The starting design was an antibody Fv set against a helix and nearby strands and loops of the Streptomyces immunity protein Imm1. Every structure and outcome here reflects a model's prediction, not a measurement.

Target: MSTASEVRSLSVCARWHDGLVADLERIAAEITAYVRALDESTTLRHHFRHADEEGGLWYIEAVPDRGELTVIKQAELTSAGQLHRYSWEHLEDEHGGLTDRAIDPEEDPLEAIPVEEFQRVWTR

Starting design: VH: EVQLVESGGGLVQPGGSLRLSCAASGFISFIFPMNWVRQAPGKGLEWVSWIRILRGSIYYADSVKGRFTISRDNAKNSLSLQMNSLRDEDTAVYYCAREVYEDDGKPTEVWGQGTTVTVSS VL: DIQMTQSPSSVSASVGDRVTITCRASQGIYNYVAWYQQKPGKAPKFLIYAASRLASGVPSRFSGSGSGTDFTLTISSLQPEDFATYYCLQEYNSPDTFGGGTKVEIK

This is the structural model for those sequences.
């Protein structure tokens, strides 16, 4: 079982593939296209909040994707009040990145929230 | 350009085993599902299995669960389907398939041409 | 498992005809429906995803509609290359399930 408290960034650059010569920019472009297609084609959305061990808050928008929940937007509000947002428009930076892990509401300590709560954070 | 080629089909007796392979040419993203789909003679399509490597997600149709095992060999850029305890109803053409996202931002799919498995006494 | 009931099982049509194929899910699946075309001896070809969105390279005479449980594929003006068997697929929950197929035949 994965731990629900470790919402990890989608690692666009973390793994070497067969054909190491593969362009890392091409990998990121494919992930961007995939997440964008989900964002643009899916009407069913789930929103969650998670408090991390350091007093920060994580806000997640996820969509059903072949029986799994895929994160398409992720906002990380640090205990210091800094906000880091990840989506197909901005997959990762030095503070983190969009998780590639499927969300499991039954196993992960996530609290379901209304879309309005998510949007208040996302649009800040 | 991604192309997929299946191999490993053949004639086998009930209770036997076969291992199918799907070789990919070109780049394969680890995030997208890779699939096996089959079609019995004169019948419709049936989804068999899919795998998403980076998440470790693997799913099977109920009709094959416990008998078939999907796996990927990253070093050989190939997908495998180990089929054990084969039955007459497993007779089909087996396809592998993968989603691809084109330059226009729209998805398409790449399918192989299929490999035929015949389970017969 | 989610069952997809496709109708009709076959249709005879002429070039230029409007052809409509329906698919009904055994439960609500929102817009998680794909459509495929298959010609004899060939692999399926991906046509439509998310009930109504055209896959890359698919001609605009193909369209899809529906949400919830009832879905349609429409060919607005049938062309000679469109004589094939068409399948719907639900992608909402595993296991993914196909409809039984609709064969479009030349009249």
């Amino acid at each position: 079982m994965s731990t629900a408290s470790e919402v990890r960034s989608l690692s666009v650059c973390a793994r070497w593939h067969d054909g190491l010569v593969a362009d890392l920019e091409r990998i990121a472009a494919e992930i961007t296209a995939y997440v964008r297609a989900l964002d643009e084609s899916t009407t069913l959305r789930h929103h969650f909040r998670h408090a991390d061990e350091e007093g920060g808050l994580w806000y997640i928008e996820a969509v059903p994707d072949r029986g799994e929940l895929t994160v398409i937007k992720q906002a990380e509000l640090t205990s210091a009040g800094q906000l880091h947002r990840y989506s197909w428009e901005h997959l990762e930076d030095e503070h983190g990145g969009l998780t590639d892990r499927a969300i499991d509401p039954e196993e992960d300590p996530l609290e379901a929230i209304p879309v309005e709560e998510f949007q208040r954070v996302w649009t800040r | 350009e991604v192309q997929l080629v299946e191999s490993g089909g053949g004639l086998v007796q009930p209770g036997g085993s076969l291992r199918l392979s799907c070789a990919a040419s070109g780049f394969i993203s680890f995030i997208f599902p890779m699939n096996w789909v089959r079609q019995a003679p004169g019948k419709g399509l049936e989804w068999v299995s899919w795998i998403r490597i980076l998440r470790g997600s693997i799913y099977y149709a109920d009709s094959v669960k416990g008998r078939f095992t999907i796996s990927r060999d990253n070093a050989k850029n190939s997908l495998s389907l180990q089929m054990n305890s084969l039955r007459d109803e497993d007779t089909a053409v087996y396809y592998c398939a993968r989603e691809v996202y084109e330059d226009d931002g729209k998805p398409t799919e790449v399918w192989g041409q299929g490999t035929t498995v015949t389970v017969s006494s | 498992d989610i069952q997809m009931t496709q109708s009709p099982s076959s249709v005879s049509a002429s070039v230029g005809d409007r052809v409509t194929i329906t698919c009904r899910a055994s439960q609500g699946i929102y817009n998680y429906v794909a459509w495929y075309q298959q010609k004899p001896g060939k692999a399926p070809k991906f046509l439509i995803y998310a009930a109504s969105r055209l896959a890359s390279g698919v001609p605009s005479r193909f369209s899809g509609s529906g949400s919830g449980t009832d879905f349609t594929l429409t060919i607005s003006s049938l062309q000679p290359e469109d004589f094939a068997t068409y399948y719907c697929l639900q992608e909402y929950n595993s296991p993914d399930t196909f409809g039984g197929g609709t064969k479009v035949e030349i009249k």

Numbering is sequential along each chain. Binder residues carry VH or VL, and all others belong to the target.

VH F27, VH I31, VH F32 and VH Y101 covered the helix from R26 to A37. VH R52, VH R55, VH S57 and VH Y59 converged on E68, while both chains surrounded R66.

## Candidate 1

The substitutions were F to D at VH position 30 and L to Q at VH position 54. The phenylalanine had rested on H17, and the leucine had grazed R15 and D100. What the pair produced was tighter predicted binding, and it became the parent sequence.

VH Q54 lay against R15 and hydrogen-bonded to D100, while VH D30 only brushed W16 and H17. Polar side chains may have suited this edge, though contacts elsewhere also shifted.

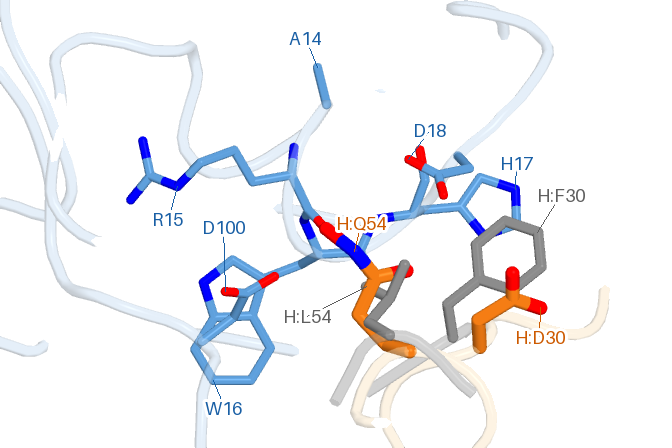
VH L54Q and F30D near target R15, W16, H17 and D100, with old side chains gray, new ones orange and target residues blue. The close-ups each come from a single predicted structure, whose polar contacts are dashed; the text counts only contacts that most of the models share.

## Candidate 2

VL position 91 went from E to D, and VL position 96 from D to L. Both had engaged R66, through a backbone hydrogen bond and a salt bridge respectively. The substitutions strengthened predicted binding and were carried forward.

VL D91 kept the backbone bond, VL L96 packed against R66, and VH E99 took over the salt bridge. The arginine plausibly benefited from gaining a nonpolar neighbour while retaining a countercharge.

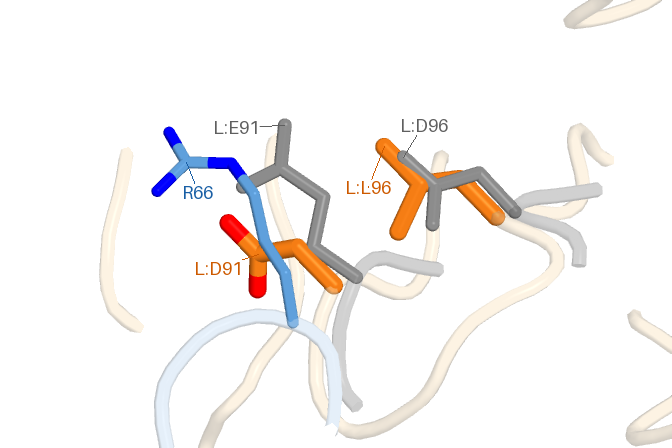
VL E91D and D96L beside target R66.

## Candidate 3

This candidate combined I to V at VH position 31, Y to S at VL position 32 and N to S at VL position 93. The isoleucine had touched W16, E30 and I31, the tyrosine T42 and P64, and the asparagine, faintly, R66 and G67. Predicted affinity decreased relative to the parent sequence, which was retained.

VH V31 reached only I31, and VL S93 stayed peripheral. VL S32 lost both the ring's packing and its hydrogen bond to the P64 backbone, a likely cost.

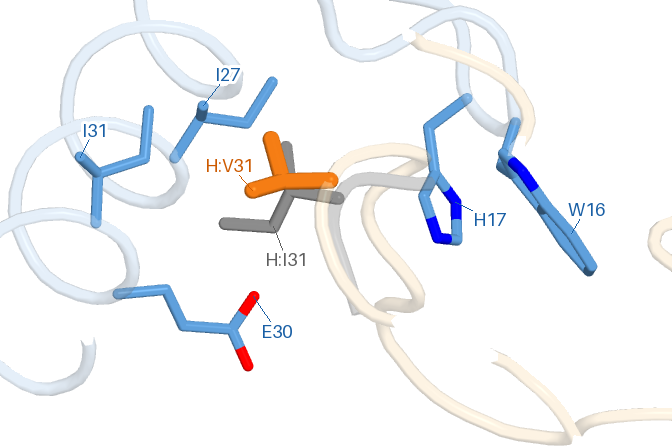
VH I31V near target W16, I27, E30 and I31.

## Candidate 4

R became N at VH position 55, and R became T at VL position 53. The VH arginine had bonded to E68, T70 and the D100 backbone; the VL arginine had engaged E40 and S41. This binder underperformed the parent sequence in prediction and was dropped.

Neither replacement held a firm contact. Short, neutral side chains probably lacked the reach and charge for these glutamates.

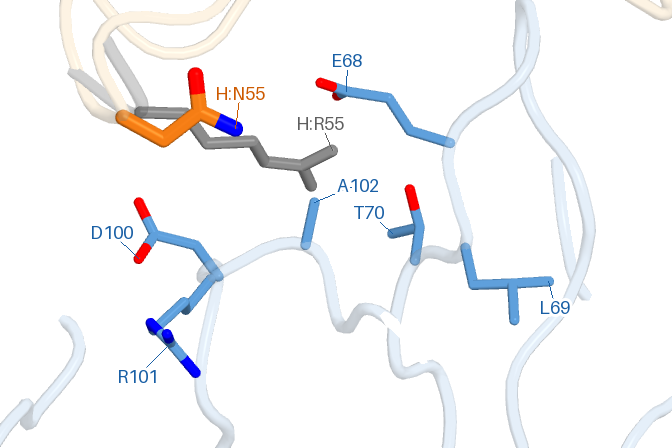
VH R55N near target E68, T70, D100 and A102.

## Candidate 5

The substitutions were Y to G at VH position 101, which had covered A33, Y34 and A37, and Y to F at VL position 30, which had touched L44. What they produced was weaker predicted binding, so neither was kept.

VL F30 still met L44, but VH G101 merely skimmed the helix. Losing the ring over the small alanines seemed the likelier cause.

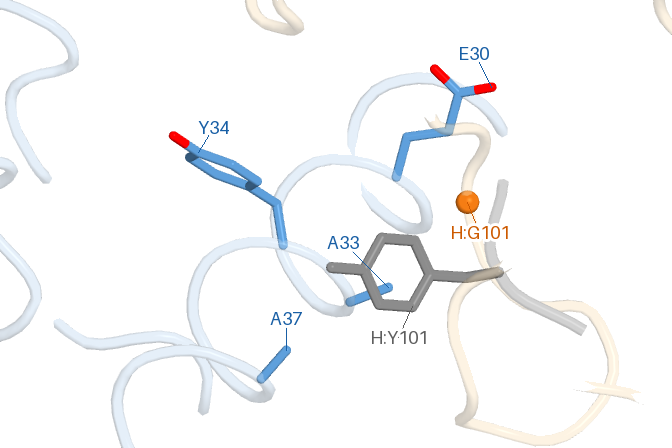
VH Y101G facing target E30, A33, Y34 and A37.

## Candidate 6

VH position 59 changed from Y to H, and VL position 96 from L to W. The tyrosine had hydrogen-bonded to E68, and the leucine had flanked R66. The pair weakened modelled binding and was discarded.

VH H59 hardly reached E68. VL W96 still touched R66, but VH W50 lost its packing there and VL D91 its backbone bond, suggesting crowding.

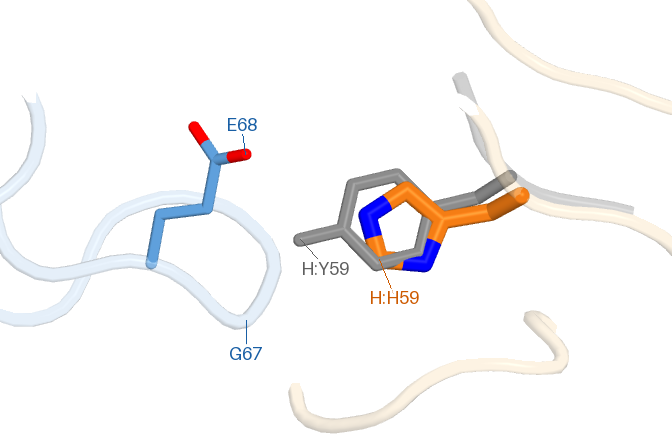
VH Y59H beside target G67 and E68.

## Candidate 7

R to K at VH position 55 accompanied Y to R at VH position 59. Both old residues had bonded to E68, with the arginine also reaching T70, D100 and A102. Computed affinity decreased, and the parent sequence stood.

VH R59 formed a salt bridge with E68, but VH K55 held only T70. Positive charge alone apparently could not replace arginine's several hydrogen-bond donors at VH position 55.

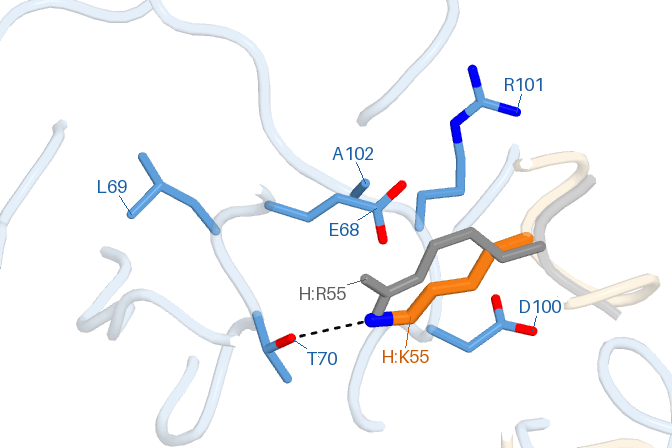
VH R55K near target E68, T70, D100 and A102.

## Candidate 8

VH received I to V at position 31, Q to L at position 54 and D to P at position 103. The isoleucine had touched W16, E30 and I31, the glutamine R15 through H17, and the aspartate nothing consistently. This binder was predicted to outbind the parent sequence and replaced it.

VH V31 settled against I27, E30 and I31, while VH L54 made only glancing contacts. The VH P103 backbone hydrogen-bonded to R36, perhaps because proline restrained the loop, although no substitution could be credited alone.

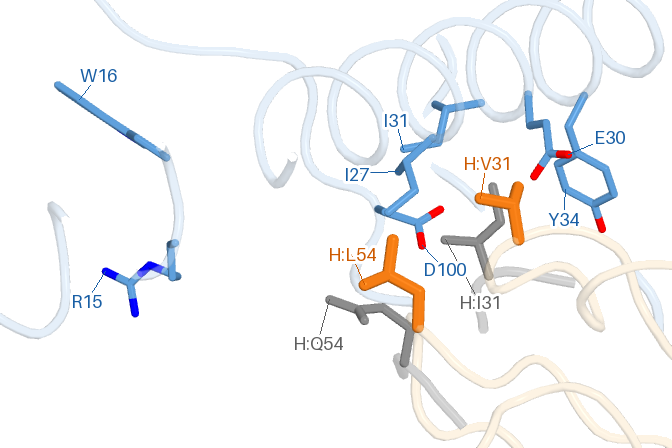
VH Q54L and I31V near target R15, W16, I27, E30 and I31.

## Candidate 9

E became D at VH position 102, and S became I at VL position 94. The glutamate had grazed A33, and the serine had bonded to the R66 backbone through both its hydroxyl and main chain. What this produced was weaker computed binding, and it was set aside.

VH D102 lost contact, and VL I94 kept neither bond. A small polar residue probably fitted that turn better.

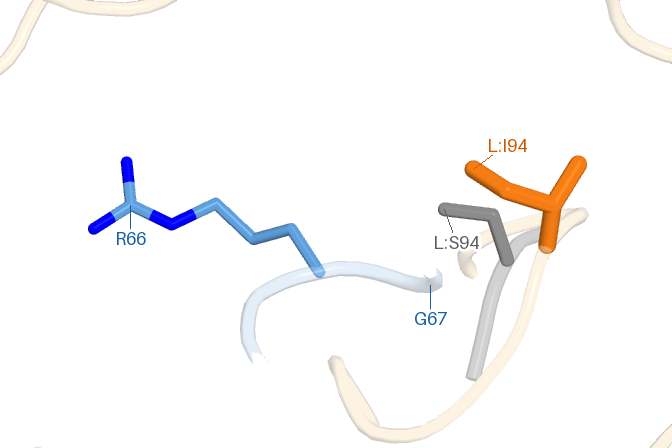
VL S94I beside target R66 and G67.

## Candidate 10

VL took Y to R at position 32 and D to K at position 91. The tyrosine had lain on T42 and P64, and the aspartate had shared a backbone bond with R66. The substitutions weakened predicted binding and were not kept.

VL R32 bonded to the S41 backbone but gave up the packing. VL K91 kept its bond while placing positive charge near R66, a likely repulsion.

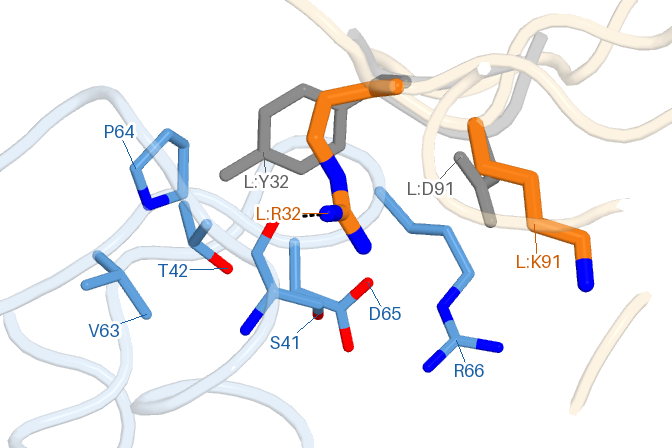
VL Y32R and D91K near target S41, T42, P64 and R66.

## Candidate 11

The VH substitutions were S to D at position 29 and P to N at position 103. The old residues had hydrogen-bonded to E30 and R36 respectively. Modelled affinity decreased relative to the parent sequence, which stayed.

Both bonds vanished. VH D29 may have been repelled by E30, and VH N103 may have loosened the loop.

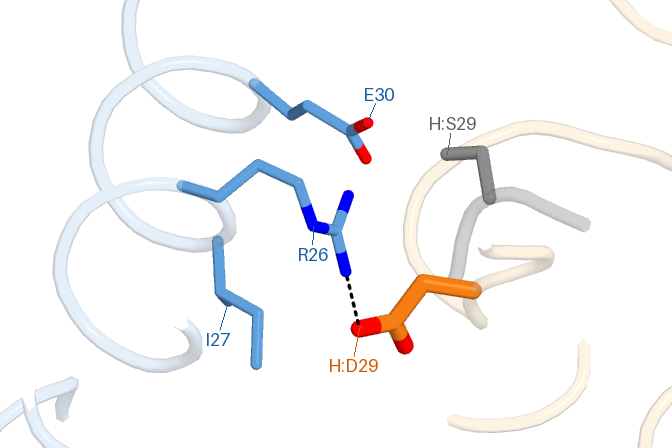
VH S29D near target R26, I27 and E30.

## Candidate 12

VH position 32 went from F to Y, and VH position 54 from L to S. The phenylalanine had covered E30 and Y34; the leucine had brushed I27, I31 and D100. This binder roughly matched the parent sequence in predicted binding and was not adopted.

VH Y32 kept its packing and bonded to the E30 backbone, while VH S54 touched W16 and bonded to D100. The new hydrogen bonds may only have replaced bonds to water.

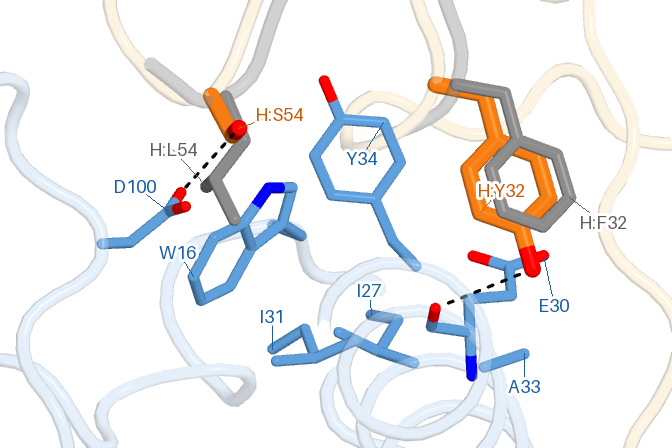
VH F32Y and L54S near target W16, E30, Y34 and D100.

## Candidate 13

This candidate joined E to Y at VH position 99, P to A at VH position 103 and R to Y at VL position 53. The old residues had engaged R66, R36 and the E40–S41 pair respectively. What the set produced was weaker predicted binding, and it was dropped.

VL Y53 preserved its predecessor's contacts, but neither VH replacement held any. The missing R66 salt bridge and R36 bond were the likelier causes.

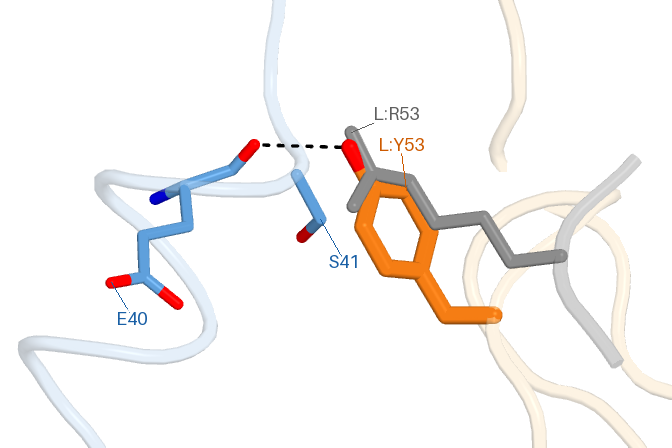
VL R53Y beside target E40 and S41.

## Candidate 14

VH received D to F at position 30 and R to K at position 55. The aspartate had touched I27, and the arginine had linked E68, T70 and D100. The pair greatly weakened predicted binding and was rejected.

VH F30 found no steady partner. VH K55 lay along D100 through A102, with backbone bonds but no salt bridges. That loss and an unpartnered ring may both have contributed.

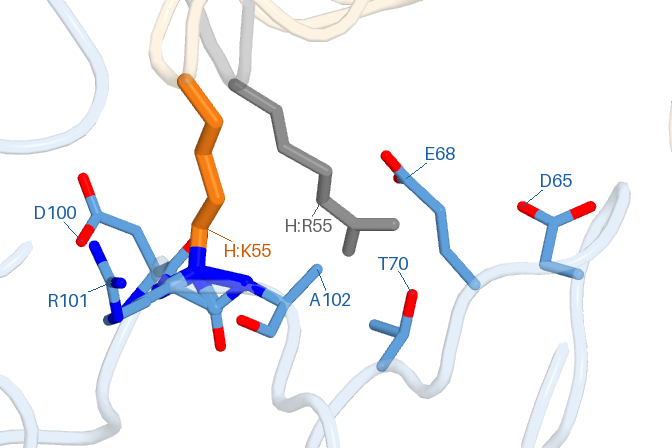
VH R55K near target E68, T70, D100, R101 and A102.

## The resulting design

Candidate 8 was best overall, with far better predicted binding than the start. It carried VH D30, VH V31, VH P103, VL D91 and VL L96, while VH position 54 had returned to leucine.

Final design: VH: EVQLVESGGGLVQPGGSLRLSCAASGFISDVFPMNWVRQAPGKGLEWVSWIRILRGSIYYADSVKGRFTISRDNAKNSLSLQMNSLRDEDTAVYYCAREVYEPDGKPTEVWGQGTTVTVSS VL: DIQMTQSPSSVSASVGDRVTITCRASQGIYNYVAWYQQKPGKAPKFLIYAASRLASGVPSRFSGSGSGTDFTLTISSLQPEDFATYYCLQDYNSPLTFGGGTKVEIK

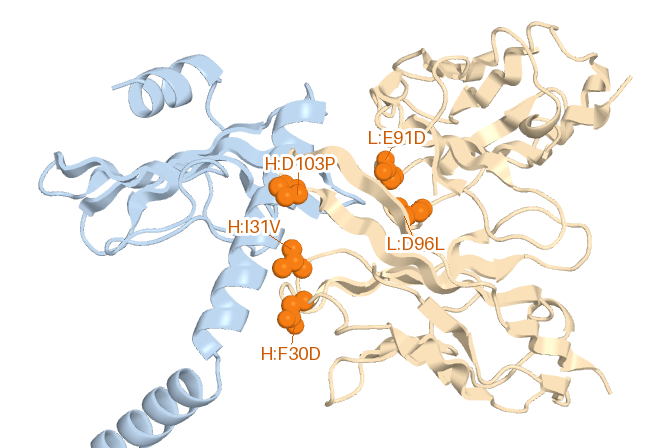
The final complex, with the target pale blue, the binder pale orange and side chains that differ from the start as orange spheres.

## What the predictions favored

Substitutions always came in groups, so individual preferences remained inferences. Around R66, the predictions favored an acid at VH 99, a medium nonpolar side chain at VL 96 and a small hydroxyl at VL 94. Around E68 and D100, they favored arginine at VH 55, supported at E68 by tyrosine at VH 59.

Aromatic rings suited the helix at VH 32 and VH 101, and P64 at VL 32. Serine at VH 29, aspartate at VH 30, proline at VH 103 and arginine at VL 53 suited the edges, while VH 54 appeared tolerant.

The predictions disfavored shrinking the contacting rings, replacing VH R55 even with lysine, crowding R66, and placing like charges beside R66 or E30.